Substitutions in a minibinder against antibiotic biosynthesis monooxygenase

The target is antibiotic biosynthesis monooxygenase from Epibacterium ulvae.

Target sequence: MTSAPDIRIFLTGYIDIPETLYATVMAALPTHVALTRAERGCLTFEVSEDNAVSGRLRVFEIFKDQTAFDAHQLRTQQSQWYQITREIPRHFQTAVGHPPETR

Starting binder sequence: LERYRRRVREDPTLETALRVLEELKREYGGSEGFRRAAREAIETFRRRGPRAFMRAFEELLLTYVLPL

The two are predicted to dock like this:
């Protein structure tokens, strides 16, 4: 008997919001979170402000498979959220079947 | 983004790398960070070949393309 492999896609990381964009990003964030959580393949989508680092948003995401993760990317790239945040460097790690190791 | 990784992996030529980076710029926008990283990745391809490019390309995707 063979078990199916765990094909979930995990993403962890953070972004540091520039001061000039902080109000705009934080105003747009609730809509982006709600729309992402409504995606059928989104299992977890958590974004929170870091308690110790000003302007940092920590991110934890789980999607059911690569197709779901790709669909999220396509929807997001077409969104106002992406236009607002596209210049902000990401500090992301991804893994399949388990959370990424801290680096 | 996986389709872009696959295209370069399956045809690891400088021409494909250039095409993929241009398509990414159009689809995801050409931020200043993206454009700088893309130029550096192409230089990496020229100097060290396609395997080194793939490592630089993955970092570019994770830093300047992948949305939240």
């Amino acid at each position: 008997m063979t078990s199916a492999p765990d094909i979930r896609i995990f993403l962890t990381g953070y972004i540091d919001i520039p001061e000039t964009l902080y109000a705009t990003v934080m105003a747009a964030l609730p809509t982006h979170v709600a729309l992402t959580r409504a995606e059928r393949g989104c299992l977890t989508f958590e974004v929170s402000e870091d308690n110790a680092v000003s302007g940092r948003l920590r991110v934890f995401e789980i999607f059911k498979d690569q197709t779901a993760f790709d669909a999220h990317q396509l929807r997001t790239q077409q969104s106002q959220w992406y236009q607002i945040t596209r210049e902000i460097p990401r500090h992301f790690q991804t893994a399949v079947g388990h959370p990424p190791e801290t680096r | 983004l996986e389709r872009y990784r696959r295209r370069v992996r399956e045809d690891p030529t400088l021409e494909t790398a250039l095409r993929v980076l241009e398509e990414l710029k159009r689809e995801y926008g050409g931020s200043e960070g993206f454009r700088r990283a893309a130029r550096e990745a192409i230089e990496t391809f020229r100097r060290r070949g396609p395997r080194a490019f793939m490592r630089a390309f993955e970092e570019l995707l994770l830093t300047y393309v992948l949305p939240l």

All structures and binding effects described here are computed, and only experiments could confirm them.

1. How does Thr63Ile, in the binder's fourth helix, compare with the starting design, the first incumbent? Prediction: The variant ranks lower. Thr63 rests against target Pro89 and shares a backbone hydrogen bond with target Arg90, whereas the variant cannot be placed reliably on the target. Isoleucine could make the same backbone bond, so its extra bulk or missing hydroxyl may be the difficulty.

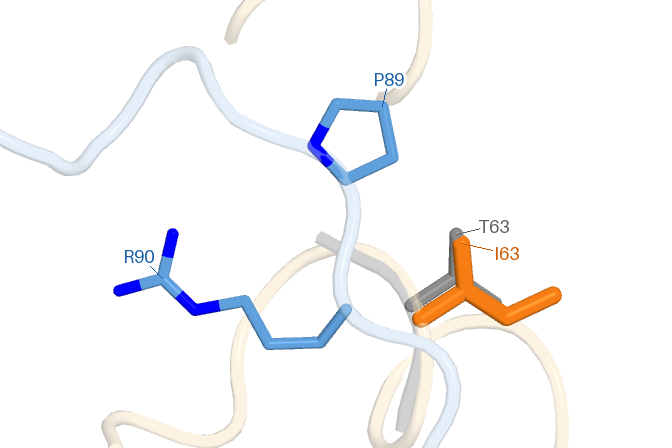
Thr63Ile beside target Pro89 and Arg90, with the old side chain gray, the new one orange and target residues blue. Dashes in these pictures mark polar contacts in a single prediction; only those that persist from model to model count as bonds in the text.

2. What follows from Gly30Asp + Pro67Gln + Leu68Asp, in the binder's middle loop and C-terminal tail? Prediction: The modelled interface deteriorates, and no dependable arrangement emerges. Gly30 only grazes target Arg86, but Pro67 lies against target Gln73, Thr76 and Tyr82, and Leu68 against target Val59, Trp81 and Phe92. Burying a charge among those last, hydrophobic residues is probably costly, although the substitutions cannot be judged separately. The starting design stays.

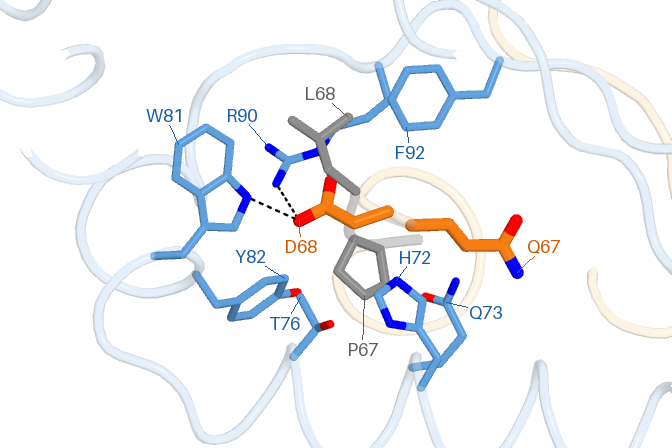
Leu68Asp and Pro67Gln, with target residues including Gln73, Thr76, Trp81, Tyr82 and Phe92.

3. What does Glu2Val do in the binder's first helix? Prediction: Predicted affinity decreases, so the substitution is dropped. Glu2 touches target Gln66, and with valine the binder's position becomes uncertain. A short, branched, nonpolar side chain may suit both this polar neighbor and the helix less well.

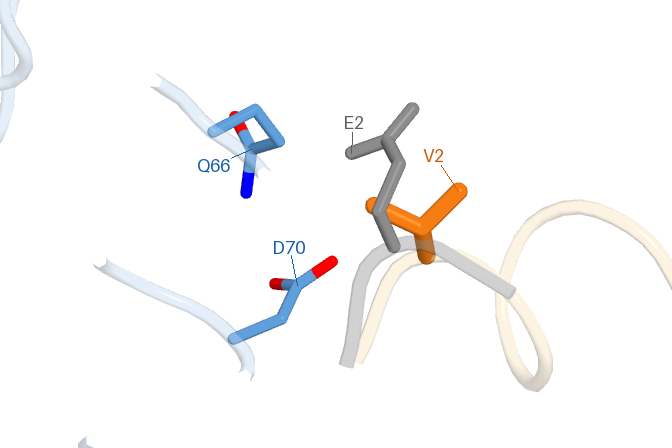
Glu2Val near target Gln66 and Asp70.

4. How does Leu1Phe fare at the binder's N-terminus? Prediction: It is computed to be unfavorable and is not kept. Leu1 leans on target Gln73 and forms a backbone hydrogen bond with it, while the variant has no well-defined binding mode. The rigid aromatic ring may be awkward to accommodate beside this polar surface.

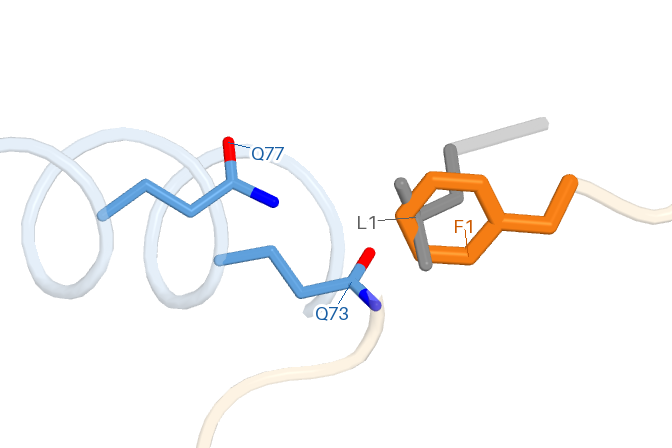
Leu1Phe near target Gln73 and Gln77.

5. What is the effect of Glu32Asp, in the binder's third helix? Prediction: The rank is essentially unchanged, and the incumbent stays. Either residue merely brushes target Glu87. Shortening the side chain preserves its negative charge and seems to disturb little at this edge of the site.

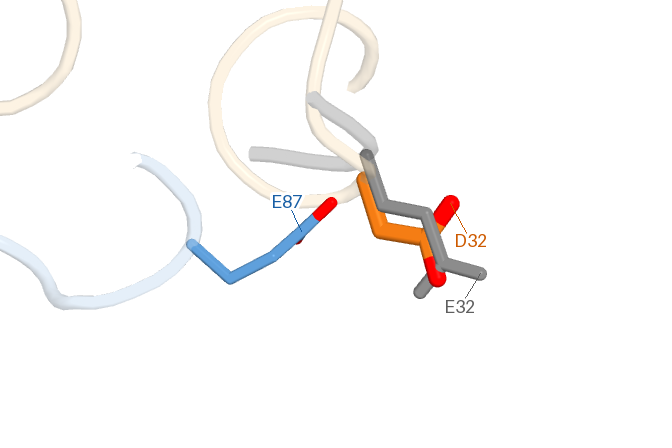
Glu32Asp beside target Glu87.

6. What happens with Gly30His, in the loop between the binder's second and third helices? Prediction: The variant ranks below the incumbent, with no trustworthy placement. Gly30 hardly meets target Arg86, so lost contacts explain little. Glycine permits backbone angles that other residues resist, and the loop may depend on that freedom.

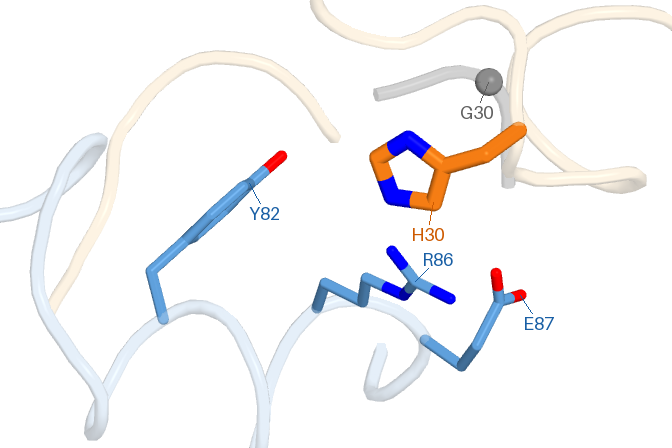
Gly30His near target Tyr82, Arg86 and Glu87.

7. How does the tail respond to Pro67Arg? Prediction: The modelled interface deteriorates, and the incumbent remains. The binder's proline fits against target Gln73, Thr76 and Tyr82, but arginine leaves the complex poorly defined. Proline offers a compact packing surface and restrains the backbone, and a long, flexible, charged residue probably does neither job here.

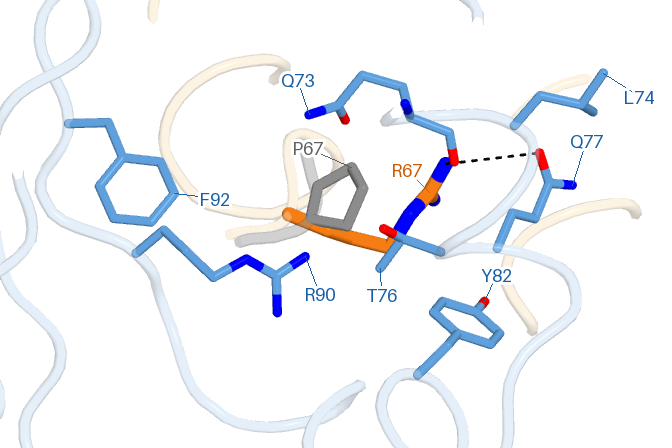
Pro67Arg among target residues including Gln73, Thr76, Gln77 and Tyr82.

8. What comes of Glu32Lys + Leu66Ser + Pro67Gln, in the third helix and tail? Prediction: Predicted affinity decreases, and the set is discarded. Glu32 scarcely reaches target Glu87, whereas Leu66 nestles against target Leu11, Phe69, Gln73 and Phe92, next to the well-packed Pro67. The variant finds no convincing fit. Making both tail residues polar is a plausible cause, though no single substitution can be blamed.

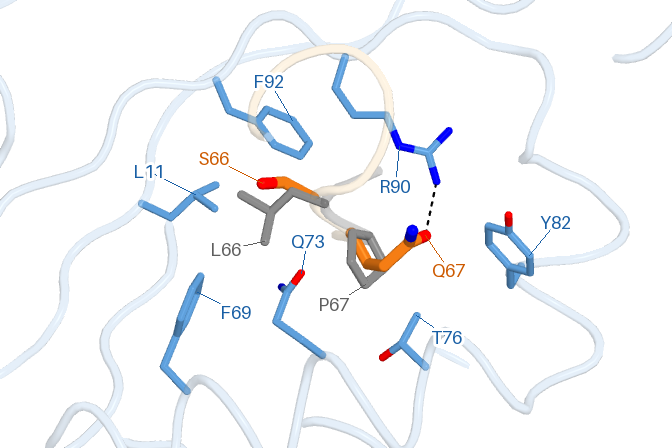
Pro67Gln and Leu66Ser, with target residues including Leu11, Phe69, Gln73, Tyr82 and Phe92.

9. What does Leu68Trp do at the binder's C-terminus? Prediction: The modelled interface improves greatly, and this variant becomes the incumbent. Tryptophan keeps leucine's packing on target Val59, Trp81 and Phe92 and its backbone hydrogen bonds to target His32 and His72, while also reaching target Ile15, Val47 and Arg90. Its broad ring appears to fill a largely hydrophobic pocket more completely. Binder Pro67 gains contact with target Gln77, although Leu1 loses its hydrogen bond to target Gln73 and Leu66 leaves target Leu11.

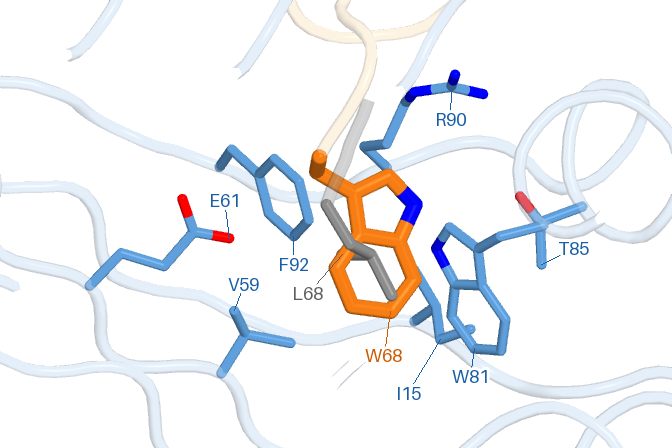
Leu68Trp among target residues including Ile15, Val59, Trp81, Arg90 and Phe92.

10. How does Trp68Ile compare at the same position? Prediction: It ranks far lower, so tryptophan stays. Isoleucine still touches target Ile15, Trp81 and Phe92, but gives up target Val47, Val59 and Arg90, along with the backbone hydrogen bond to target His72. Binder Leu1 and Leu66 recover the contacts they had lost, without making up the difference. Hydrophobicity alone seems insufficient for this pocket.

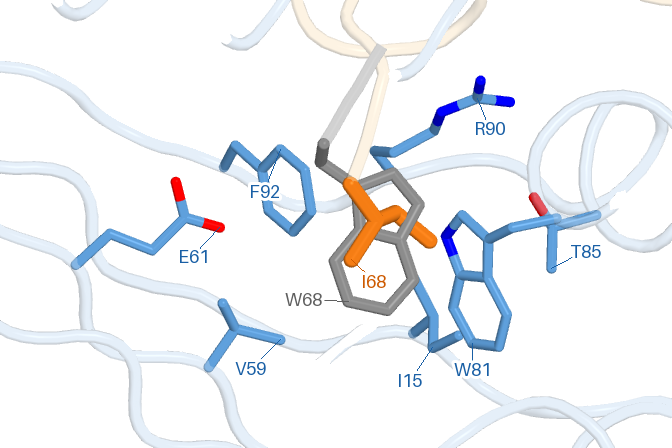
Trp68Ile with target residues including Ile15, Val59, Trp81, Arg90 and Phe92.

11. What is the effect of Leu62Val, in the fourth helix? Prediction: Predicted affinity holds about level, and the incumbent is retained. Leucine only skims target Arg90, Phe92 and Thr94, while valine settles against Phe92. Binder Leu66 meanwhile loses contact with target Phe69, so the gain and loss may cancel.

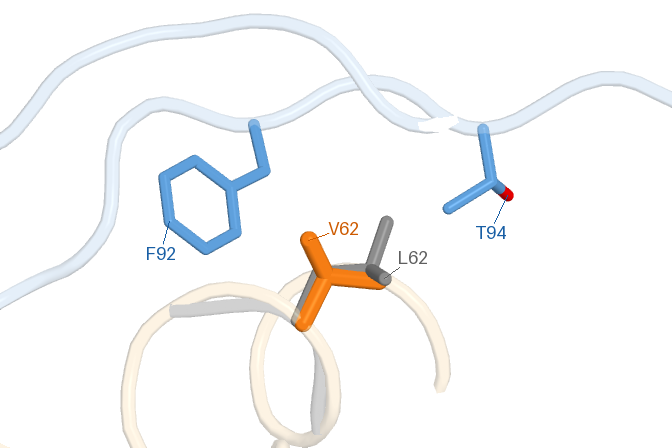
Leu62Val beside target Phe92 and Thr94.

12. How does Glu32Arg + Leu62Val + Tyr64His fare, spanning the third and fourth helices? Prediction: The combination is computed to be favorable, and all three substitutions enter the incumbent. Binder Arg32 forms a backbone hydrogen bond with target Glu87, which glutamate had barely reached, and a positive charge may suit that acidic neighbor. His64 rests on target Pro89 as tyrosine did, and Val62 repeats the packing trade seen before. Since Leu62Val alone is neutral, the gain probably involves one or both of the others.

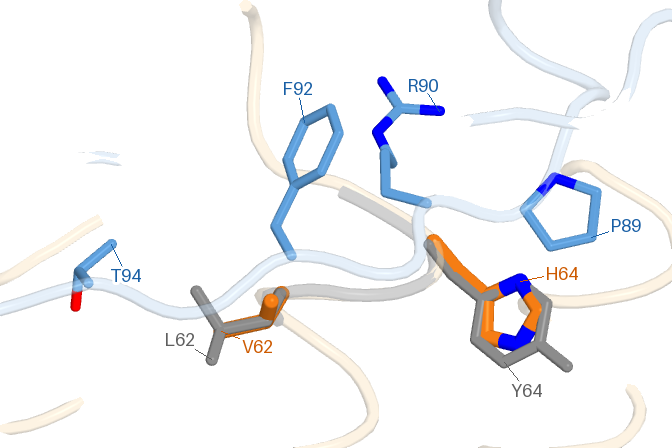
Tyr64His and Leu62Val near target Pro89, Arg90, Phe92 and Thr94.

13. What results from Tyr28Ile + Val65Asp + Trp68Ser, in the second helix, fourth helix and tail? Prediction: The modelled interface deteriorates sharply, and the incumbent stands. Binder Tyr28 packs against target Gln77 and Tyr82, Val65 makes a backbone hydrogen bond to Tyr82, and Trp68 occupies the pocket. The variant cannot be positioned with confidence. Serine is far too small to replace tryptophan's packing, which could account for the drop, but the other substitutions may contribute.

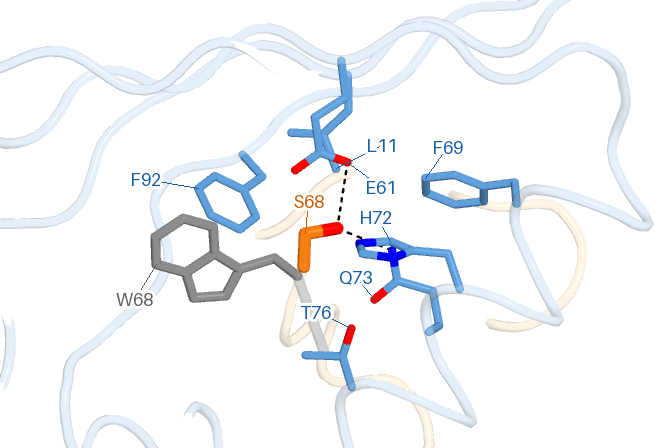
Trp68Ser with target residues including Leu11, Glu61, Phe69, His72 and Phe92.

14. What does Ser31Thr do in the middle loop? Prediction: The variant ranks about the same and is not adopted. Both residues lie against target Arg86 and Glu87. Threonine preserves the small, hydroxyl-bearing character of the position, and its extra methyl group finds no new partner.

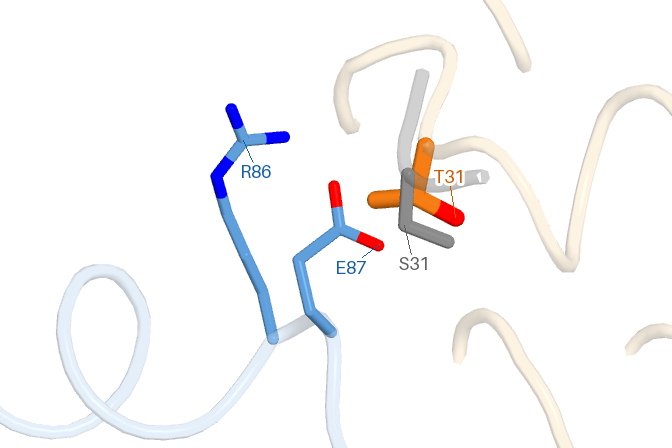
Ser31Thr beside target Arg86 and Glu87.

15. What happens when Trp68Leu is applied to the present incumbent? Prediction: Predicted affinity decreases steeply, and Trp68 is kept. Leucine preserves the backbone hydrogen bonds and much of the pocket packing but misses target Arg90. Binder Val62, His64 and Pro67 also lose contact with target Phe92, Pro89 and Gln77, respectively, while Leu1 and Leu66 regain earlier contacts. The larger ring may therefore help seat the whole C-terminal segment.

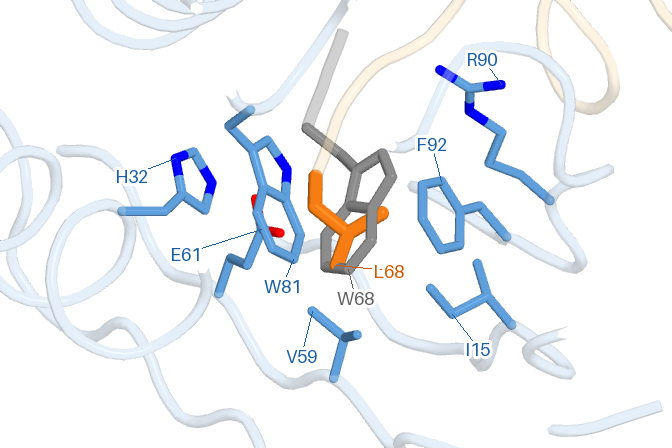
Trp68Leu among target residues including Ile15, His32, Val59, Trp81, Arg90 and Phe92.

16. How does Glu27Ala fare in the second helix? Prediction: It is computed to be roughly neutral, so glutamate stays. Glu27 makes only glancing contact with target Gln77, whereas the alanine variant has a backbone hydrogen bond to it. That bond brings no clear benefit, and the acidic side chain appears to contribute little.

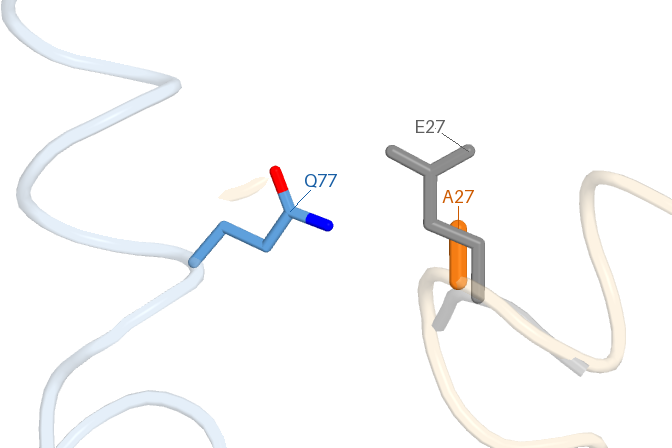
Glu27Ala beside target Gln77.

17. What follows from Thr63Gln + Leu66Asp + Pro67Ala, in the fourth helix and tail? Prediction: The variant ranks far below the incumbent and is set aside, with no reliable model of its complex. Binder Thr63 and Leu66 make backbone hydrogen bonds to target Arg90, and Pro67 contacts target Gln73, Thr76, Gln77 and Tyr82. Adding a charge while loosening the tail may disrupt this arrangement, but the individual effects are unresolved.

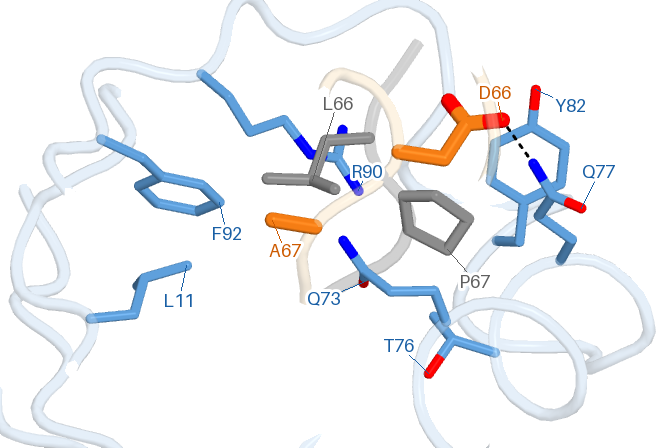
Pro67Ala and Leu66Asp, with target residues including Gln73, Thr76, Tyr82, Arg90 and Phe92.

18. What is the effect of Leu1Met at the N-terminus? Prediction: Predicted affinity increases, and the variant becomes the incumbent. By now binder Leu1 only brushes target Gln73, and methionine has no persistent contact with the target. The contacts therefore do not explain the gain.

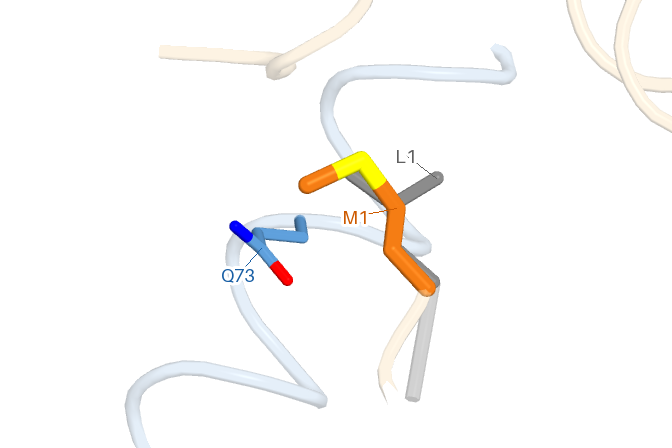
Leu1Met near target Gln73.

The best design overall carries Leu1Met + Glu32Arg + Leu62Val + Tyr64His + Leu68Trp. It ranks far above the starting design, and its interface is predicted with confidence.

Final binder sequence: MERYRRRVREDPTLETALRVLEELKREYGGSRGFRRAAREAIETFRRRGPRAFMRAFEELLVTHVLPW

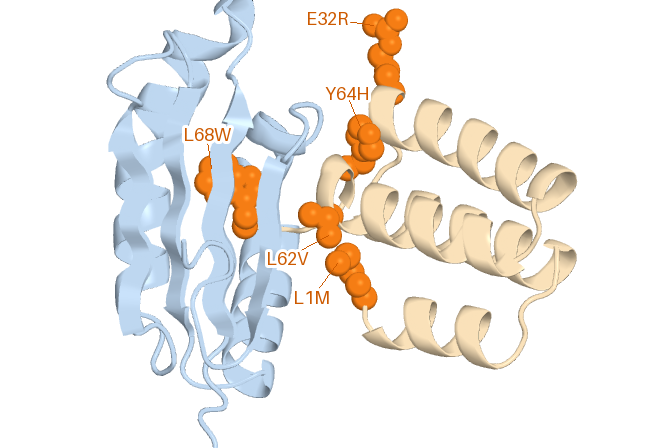
The whole final complex, with the target pale blue, the binder pale orange and side chains that differ from the start as orange spheres.

Above all, the predictions favor a large aromatic side chain at binder position 68. Tryptophan packs against target Ile15, Val59, Trp81, Arg90 and Phe92, with backbone hydrogen bonds to target His32 and His72. Leading into it, they favor retaining the compact Pro67 against target Gln73, Thr76, Gln77 and Tyr82, and the small, polar Thr63 beside target Pro89 and Arg90. Nonpolar Val65 and Leu66 and aromatic Tyr28 also carry the modelled interface, although they were replaced only in combinations, so their side-chain requirements are less certain.

Around the edge, the predictions favor binder Arg32, Val62 and His64 as a set, together with Met1, Glu2 and Gly30, and they tolerate alanine at position 27 and threonine at 31. The changes to avoid, on this computed evidence, are smaller residues in the pocket, charged or polar replacements along the tail, isoleucine at position 63, histidine at 30, valine at 2 and phenylalanine at 1.